# Reading a nanobody interface on acyl carrier protein

The target is acyl carrier protein from an Alphaproteobacteria bacterium, and the binder is a nanobody.

Target sequence: MSDIKDRVKDILAEECAVDRAALTNEARLDDVGISSVDMVQVIFAIEEEFGISIGDGDIGLEIETVGEVTDAVAKVIADAKAGA

Starting nanobody sequence: QVQLQESGGGLVQAGGSLRLSCAKSGRGYTIIAMGWFRQAPGKEREFVAAIDWDDGSTNYADSVKGRFTILRDKGMNTAYLQMNSLEPEDTAVYYCAALARRDDTGKWTMFWGQGTQVTVSS

Backbone model:
């Protein structure tokens, strides 16, 4: 669903107190001020919103940009629905 | 493979203190950050506190700021939550969470503890 990625960006903005307009796909997480402690809260919020468990290796590998986070989360959700 | 062992919960009177511990065991992962969430009966699980494993920077929910302190011991792979000035509204199951990177792939994942009950009586 294309709005999953938009919802993930909403969660990032809400949890990290970042301007939603700054969260372009090309934006780097560290440039917009998203920290590891922010990501703890973000991952929890994503798991709750979408009813999933973010598993081993589904987020993190060479993820540097907002677009990479949203792509990774969308893949996890798609994989969870396919296995359900 | 990775387990989070929580301890330190229990029953305490309002105004009292408790200290929770969460130790990561298992190989193959490096801790990036650890934190606590809590869930009161009939409510959704909510964020309490988190700490960055490398630089020690912290974040707290507004409801606990100034009363709770999160600490880490890198050598013991253990986080602590010092809870002071406890109120009945702090009554909840407290869940430890660890954000970790898999050493062989670099991929991130989140691990959860089993939860420990904290009950604050008035």
């Amino acid at each position: 669903m294309s709005d999953i990625k938009d919802r993930v960006k909403d969660i990032l903005a809400e949890e990290c107190a970042v301007d939603r307009a700054a969260l372009t796909n090309e934006a780097r997480l560290d440039d917009v001020g998203i920290s590891s402690v922010d990501m703890v809260q973000v991952i929890f919020a994503i798991e709750e919103e979408f009813g999933i468990s973010i598993g081993d290796g589904d987020i993190g590998l060479e993820i540097e940009t907002v677009g990479e986070v949203t792509d990774a989360v969308a893949k996890v959700i798609a994989d969870a629905k396919a296995g359900a | 493979q990775v387990q989070l062992q929580e301890s330190g919960g229990g029953l305490v009177q309002a105004g009292g203190s408790l200290r929770l511990s969460c130790a990561k065991s298992g190989r193959g992962y490096t801790i990036i950050a650890m934190g606590w969430f809590r869930q009161a009966p009939g409510k959704e699980r909510e964020f309490v506190a988190a700490i960055d494993w490398d630089d020690g920077s912290t974040n707290y929910a507004d409801s606990v700021k100034g009363r709770f302190t999160i600490l880490r011991d890198k050598g013991m792979n253990t986080a602590y939550l010092q809870m002071n000035s406890l109120e009945p509204e702090d009554t909840a199951v407290y869940y430890c969470a660890a954000l970790a990177r898999r050493d062989d792939t670099g991929k991130w994942t989140m691990f959860w503890g089993q939860g420990t009950q904290v009950t604050v009586s008035s």

Every structure and every verdict on binding here is computed from a modelled interface, not measured at the bench. Residues are numbered sequentially along each chain shown.

## 1. K107→L

The first candidate carries one mutation in CDR3, the nanobody's third variable loop. In the starting design, the binder's K107 rests against G57 and L61 of the target, in a loop region that also holds the acidic E62. The mutation swaps a long, positively charged side chain for a shorter, greasy one. Is K107→L deleterious to binding of the target?

Prediction: No; it is advantageous, and the candidate becomes the incumbent. In the model, L107 contacts the target's G60 and E62 instead. There are costs elsewhere: the binder's Y29 loses its hydrogen bond to D56, T109 loses its contact with D56, and W108 loses its contact with M39. The contacts alone therefore don't explain the gain. A plausible reading is that an uncharged, greasy side chain suits this spot better than lysine.

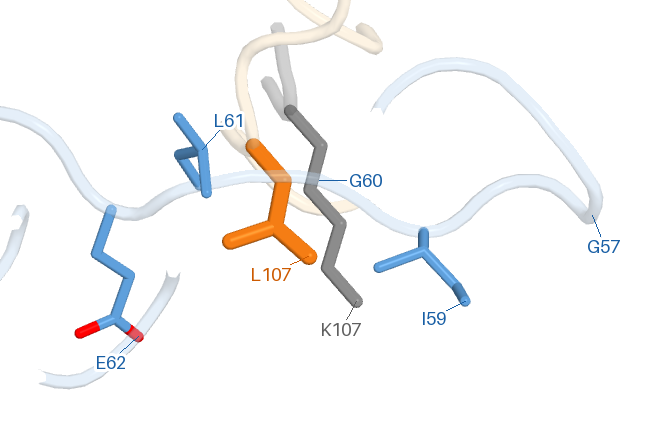
The K107→L mutation, with the old side chain in gray, the new one in orange, and the target's G57, I59, G60, L61 and E62 in blue. In every panel, a dashed line is a polar contact in that particular model; the text counts only contacts that most of the models share.

## 2. M110→F

Further along CDR3, the incumbent's M110 sits against a greasy patch on the target's helices, touching V40, I43 and F44. Phenylalanine is also greasy, but it replaces a flexible chain with a flat aromatic ring. Relative to the incumbent, would M110→F be expected to raise or lower binding to the target?

Prediction: Neither; it would likely leave binding unchanged, so the incumbent stays. F110 keeps its contacts with the target's V40 and I43 but no longer reaches F44. One greasy side chain has replaced another, which probably accounts for the similar result.

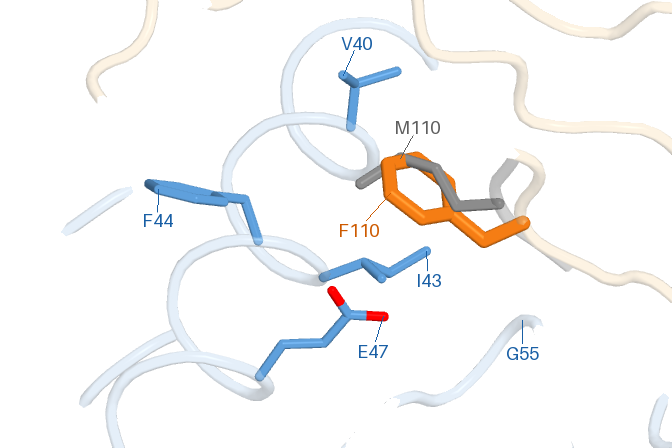
The M110→F mutation, shown with the target's V40, I43, F44, E47 and G55.

## 3. L107→Q and T109→V

This candidate changes two CDR3 positions in the incumbent. L107 lies against the target's G60 and E62. The side chain of T109 forms a hydrogen bond to the backbone of the target's I59. Glutamine makes position 107 polar, while valine has much the same size as threonine but no hydroxyl group. With both mutations in place, does the binder become less sticky toward the target?

Prediction: Yes, less sticky; the incumbent stays. Q107 still contacts the target, now at G60 and L61, and V109 rests on G55. The binder's L99 and W108 even pick up contacts with I43 and M39. What disappears is the hydrogen bond from position 109, since valine's side chain cannot form one. That loss may matter, but the two mutations were made together, so neither can be singled out.

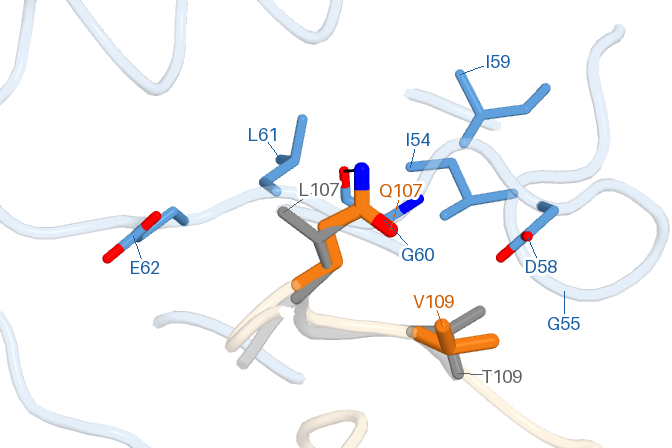
The L107→Q and T109→V mutations, shown with the target's I54, G55, D58, I59, G60, L61 and E62.

## 4. W108→K and M110→L

Two more CDR3 residues change together here. In the incumbent, W108 lies against the target's I63, and its backbone hydrogen-bonds with the backbone of L61. M110 again covers V40, I43 and F44. Lysine brings a positive charge toward an acidic target, and leucine keeps position 110 greasy but shorter. Characterise the effect of this pair on binding to the target.

Prediction: Unfavourable: binding suffers, and the incumbent stays. On paper K108 looks busy. It keeps the backbone hydrogen bond with L61 and the contact with I63, adds a side-chain hydrogen bond to the backbone of I63, and forms a salt bridge with the target's E64. L110, however, touches only I43. The reduced greasy contact at 110 may outweigh the new polar ones, although the pair does not show which mutation does the harm.

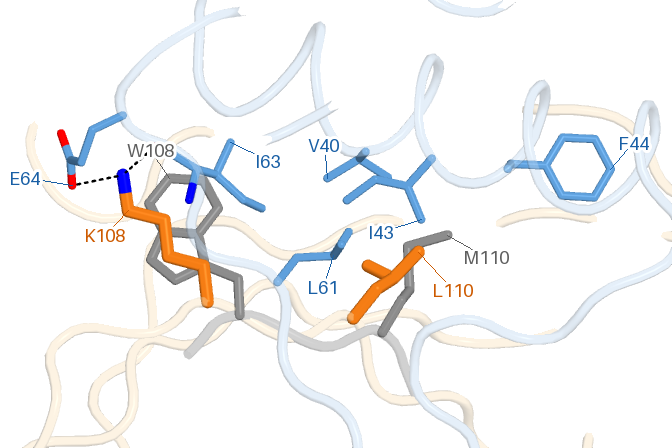
The W108→K and M110→L mutations, shown with the target's V40, I43, F44, L61, I63 and E64.

## 5. W108→F

Now position 108 changes alone. The incumbent's W108 has the same role as before: side chain against the target's I63, backbone hydrogen-bonded with L61. Phenylalanine is smaller than tryptophan but still aromatic. Is W108→F expected to be affinity-enhancing or affinity-reducing?

Prediction: Expected to be neither; the incumbent stays. F108 reproduces both interactions, the contact with I63 and the backbone hydrogen bond with L61. The likely lesson is that a smaller aromatic ring does the same job here.

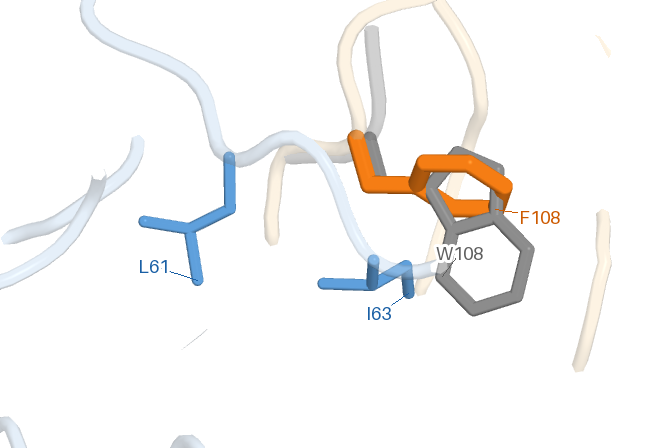
The W108→F mutation, shown with the target's L61 and I63.

## 6. A33→P and D52→I

This candidate moves to the other two variable loops. In the incumbent, A33 of CDR1 sits against the target's S36, and D52 of CDR2 hydrogen-bonds to the same serine. Proline restricts the backbone, while isoleucine replaces a charged side chain with a greasy one that cannot hydrogen-bond. Is this pair deleterious to binding of the target?

Prediction: Yes, strongly deleterious; the incumbent stays. The model no longer settles on a trustworthy arrangement of the two proteins, so there are no new contacts to interpret. Proline's rigidity beside the target is one possible cause, but the pair leaves the responsibility unassigned.

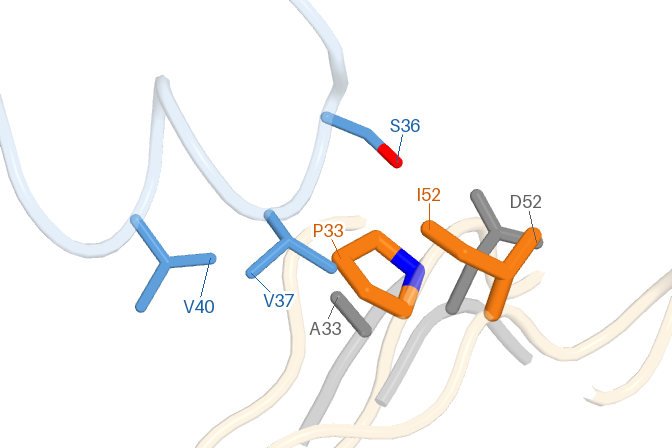
The A33→P and D52→I mutations, shown with the target's S36, V37 and V40.

## 7. L99→I and L107→D

Both mutations fall in CDR3. The incumbent's L99 touches the target's V40, and L107 lies against G60 and E62. Isoleucine is a close relative of leucine, whereas aspartate brings a negative charge close to the target's own acidic E62. Relative to the incumbent, would this pair be expected to raise or lower binding to the target?

Prediction: Lower it, most likely; the incumbent stays. I99 actually gains contacts, reaching M39, V40 and I43. D107 keeps only G60, and the binder's M110 loses its contacts with V40 and F44. Repulsion between D107 and the acidic target is a reasonable suspicion, though the pair does not isolate it.

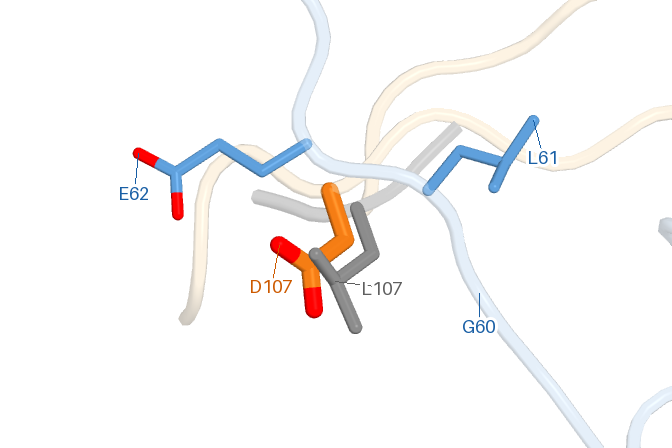
The L107→D mutation, shown with the target's G60, L61 and E62.

## 8. D52→S and M110→F

Here a CDR2 mutation joins one in CDR3. The incumbent's D52 hydrogen-bonds to the target's S36, and M110 covers V40, I43 and F44. Serine is smaller than aspartate and uncharged, but still polar. With both mutations in place, does the binder become less sticky toward the target?

Prediction: No, equally sticky; the incumbent stays. S52 has only slight contact with the target's S36 and V37, and the hydrogen bond is gone. F110 holds on to V40 and I43. The hydrogen bond from D52 therefore seems to contribute little that this combination cannot do without.

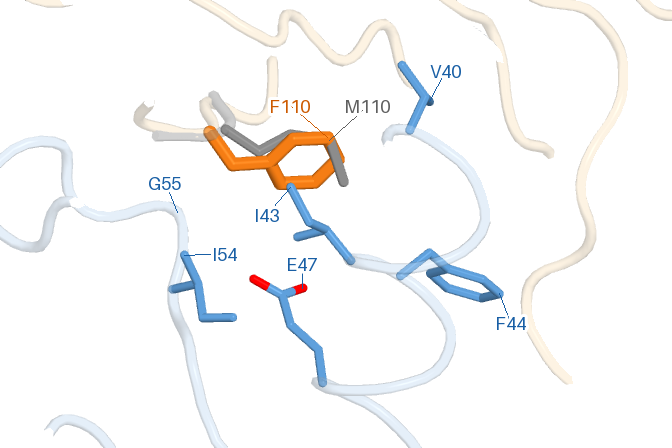
The M110→F mutation from this pair, shown with the target's V40, I43, F44, E47, I54 and G55.

## 9. S57→N

S57 belongs to CDR2 and lies at the fringe of the incumbent's interface, with no more than a faint contact with the target's V37. Asparagine is somewhat larger but also polar and uncharged. Characterise the effect of S57→N on binding to the target.

Prediction: Neutral: binding is unaltered, and the incumbent stays. N57 has the same faint contact with V37. A residue that does so little at the interface probably has little to lose when one polar side chain replaces another.

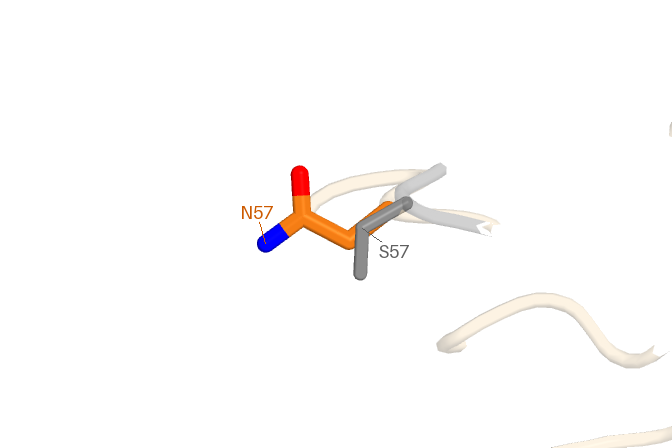
The S57→N mutation, with no target residue close enough to be drawn.

## 10. Y29→N and I32→L

Both mutations lie in CDR1. In the incumbent, Y29 makes marginal contact with the target's D58, and I32 makes marginal contact with S36. Asparagine removes an aromatic ring, while leucine is nearly a like-for-like swap. Is this pair expected to be affinity-enhancing or affinity-reducing?

Prediction: Expected to be reducing; the incumbent stays. N29 has no lasting contact with the target, and L32 touches S36 as lightly as I32 did. Losing the tyrosine ring is the larger chemical change and so the likelier cause, but the contacts were already slight and do not really explain the drop.

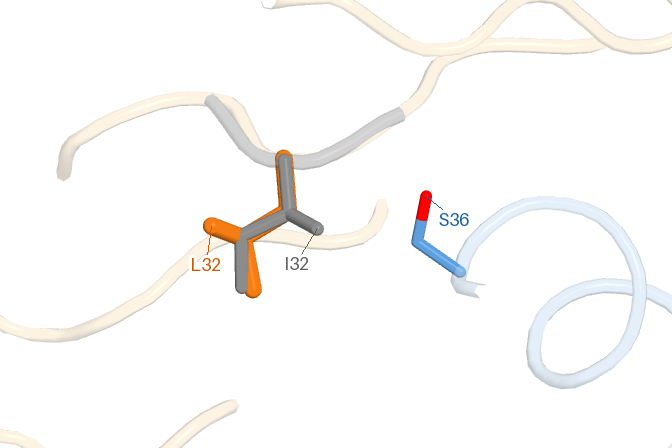
The I32→L mutation from this pair, shown with the target's S36.

## 11. L99→D

Position 99 in CDR3 now changes alone. The incumbent's L99 rests on the target's V40, with M39 and I43 nearby. Aspartate is smaller, polar and negatively charged. Is L99→D deleterious to binding of the target?

Prediction: Yes, severely deleterious; the incumbent stays. The modelled complex loses its definition, leaving no reliable contacts to describe for D99. The probable reason is that a charged side chain is poorly suited to a greasy patch.

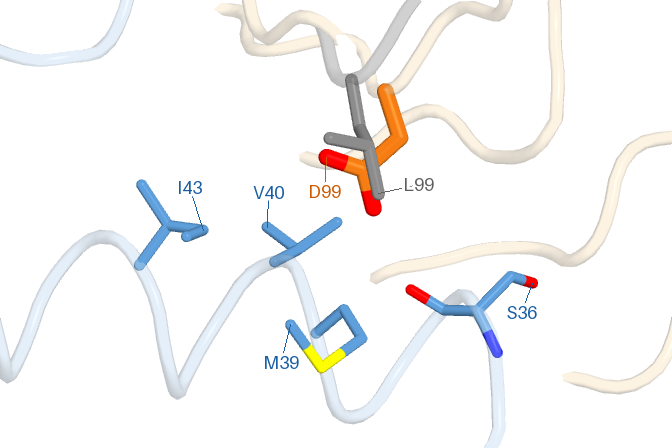
The L99→D mutation, shown with the target's S36, M39, V40 and I43.

## 12. T109→Y

In the incumbent, the side chain of T109 in CDR3 hydrogen-bonds to the backbone of the target's I59. Tyrosine also has a hydroxyl group, but carries it on a large aromatic ring. Relative to the incumbent, would T109→Y be expected to raise or lower binding to the target?

Prediction: Raise it, most likely; the candidate becomes the incumbent. Y109 spreads over the target's G55, I59 and G60, and its side chain hydrogen-bonds to the backbone of D58. The binder's L99 also gains a contact with I43. Tyrosine probably helps by adding contact surface while remaining able to hydrogen-bond.

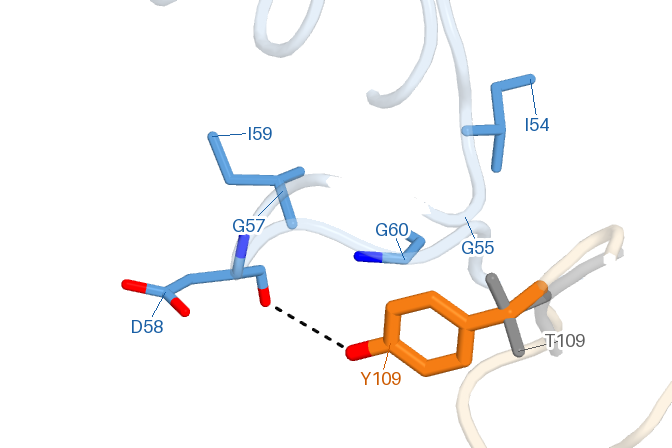
The T109→Y mutation, shown with the target's I54, G55, G57, D58, I59 and G60.

## 13. W108→F and M110→F

Two CDR3 mutations are now made together in the incumbent that carries L107 and Y109. W108 touches the target's I63 and has its backbone hydrogen bond with L61. M110 covers V40, I43 and F44, and its backbone hydrogen-bonds with G55. With both mutations in place, does the binder become less sticky toward the target?

Prediction: No, it becomes stickier, and the candidate becomes the incumbent. F108 keeps the interactions of W108. F110 touches V40, I43 and G55, and its backbone now hydrogen-bonds with G57. Around them, the binder's Y109 gains contact with D58, F111 gains contact with G57, and the backbone of W112 hydrogen-bonds with G55. L99 pays for this, losing M39, V40 and I43. The gain may come from the loop resettling as a whole; the pair does not show how much each mutation contributes.

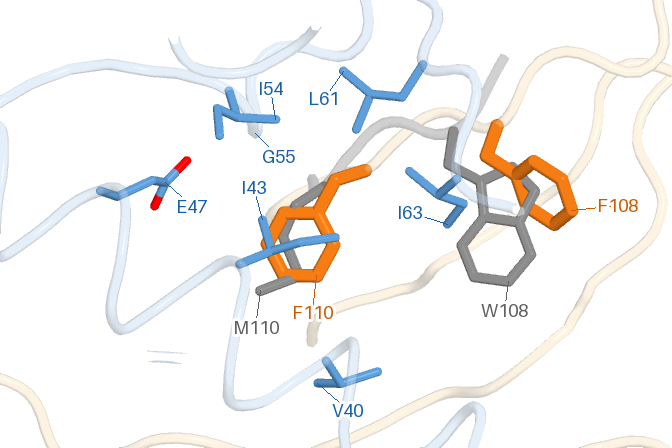
The W108→F and M110→F mutations, shown with the target's V40, I43, E47, I54, G55, L61 and I63.

## 14. Y109→K

The incumbent's Y109 now lies against the target's D58, I59 and G60. Lysine is long and positively charged, which might seem attractive beside an aspartate, but it has no aromatic ring. Characterise the effect of Y109→K on binding to the target.

Prediction: Very unfavourable: binding suffers badly, and the incumbent stays. K109's side chain hydrogen-bonds to the backbone of G57, but the contacts made by Y109 vanish. So do F111's contact with G57 and the backbone hydrogen bonds from F110 to G57 and from W112 to G55. The likely reason is that lysine's charge cannot replace the broad surface of the ring.

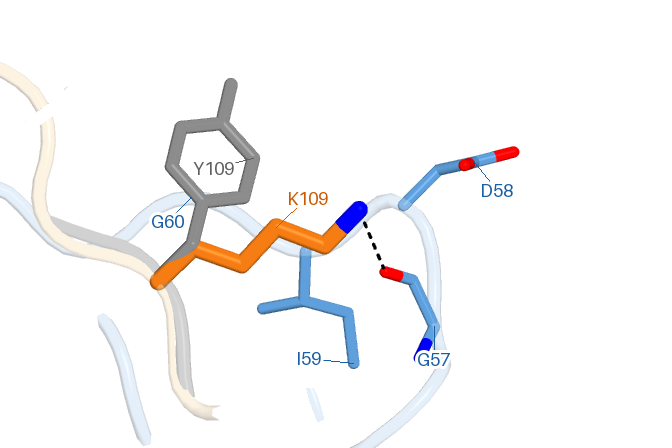
The Y109→K mutation, shown with the target's G57, D58, I59 and G60.

## 15. F110→Y

The incumbent's F110 touches the target's V40, I43 and G55, while its backbone hydrogen-bonds with G57. Tyrosine keeps the ring and adds a hydroxyl group. Is F110→Y expected to be affinity-enhancing or affinity-reducing?

Prediction: Expected to be neither; the incumbent stays. Y110 preserves all of those interactions, and its side chain adds a hydrogen bond to the backbone of V40. That extra bond brings no predicted benefit, perhaps because the polar hydroxyl group gives up as much as it gains beside a greasy patch.

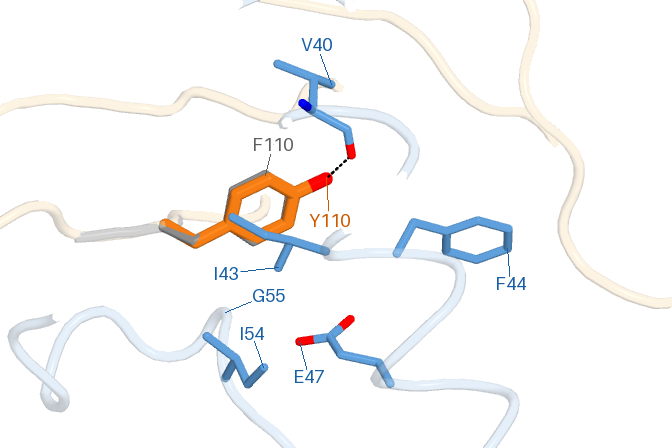
The F110→Y mutation, shown with the target's V40, I43, F44, E47, I54 and G55.

## 16. Y109→I

Position 109 changes once more. The incumbent's Y109 lies against the target's D58, I59 and G60. Isoleucine is greasy, but it is smaller than tyrosine and has neither ring nor hydroxyl group. Is Y109→I deleterious to binding of the target?

Prediction: Yes, severely deleterious; the incumbent stays. I109 only grazes the target's G57, I59 and G60, and the backbone hydrogen bond between the binder's W112 and the target's G55 is lost. Greasiness alone is apparently not enough here, and the missing ring is the likely reason.

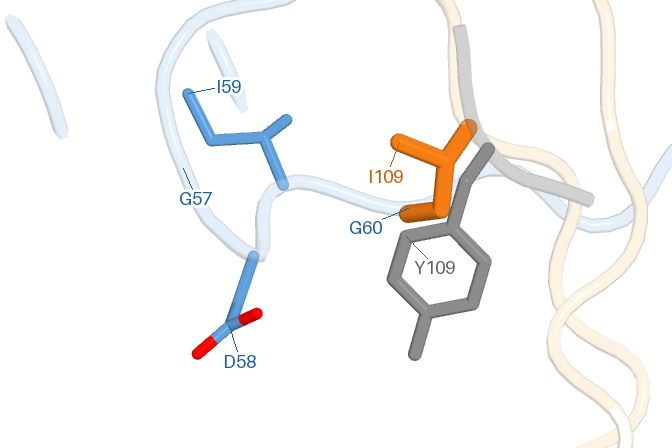
The Y109→I mutation, shown with the target's G57, D58, I59 and G60.

## The final design

The overall best is the incumbent left standing after the last trial. It differs from the start by K107→L, W108→F, T109→Y and M110→F, and is predicted to bind far better than the starting design.

Final nanobody sequence: QVQLQESGGGLVQAGGSLRLSCAKSGRGYTIIAMGWFRQAPGKEREFVAAIDWDDGSTNYADSVKGRFTILRDKGMNTAYLQMNSLEPEDTAVYYCAALARRDDTGLFYFFWGQGTQVTVSS

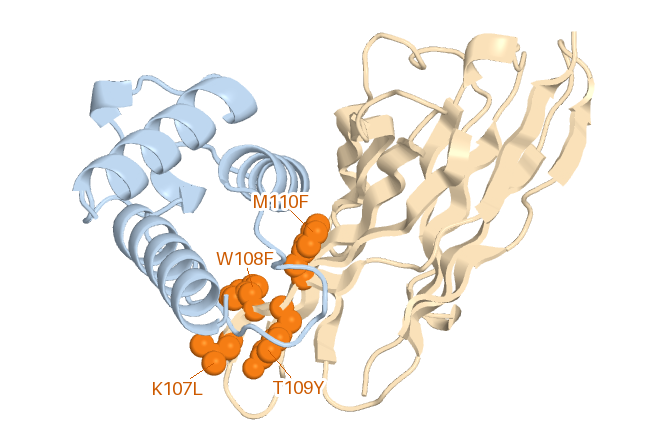
The whole final complex, with the target in pale blue, the binder in pale orange, and the side chains that differ from the start as orange spheres.

## What this target wants from a binder

The predictions favor a CDR3 that is greasy and aromatic where it meets the target. Position 109 is the most telling. Tyrosine improves on threonine there, while lysine and isoleucine are each far worse than tyrosine, so the position appears to need a broad aromatic side chain. Whether the hydroxyl group is also essential remains untested.

Position 107 favors leucine over lysine. Glutamine and aspartate appeared there only in losing pairs, so the case against them is suggestive. Position 108 accepts tryptophan or phenylalanine, and lysine is doubtful for the same reason. Position 110, facing the target's V40 and I43, accepts methionine, phenylalanine or tyrosine. Position 99 should stay greasy, since aspartate alone undoes the predicted complex.

Outside CDR3, the predictions favor leaving A33 and Y29 alone, though each was tested only alongside another mutation. D52 can apparently become serine, but isoleucine is risky. S57 tolerates asparagine.

Above all, avoid placing negative charge against this acidic target or its greasy helix patch. Positive charge is no sure remedy: lysine was the poorer choice at 107 and 109. One loose end is the binder's framework residue E44, which sits near the target's E48 with the same charge and was never varied.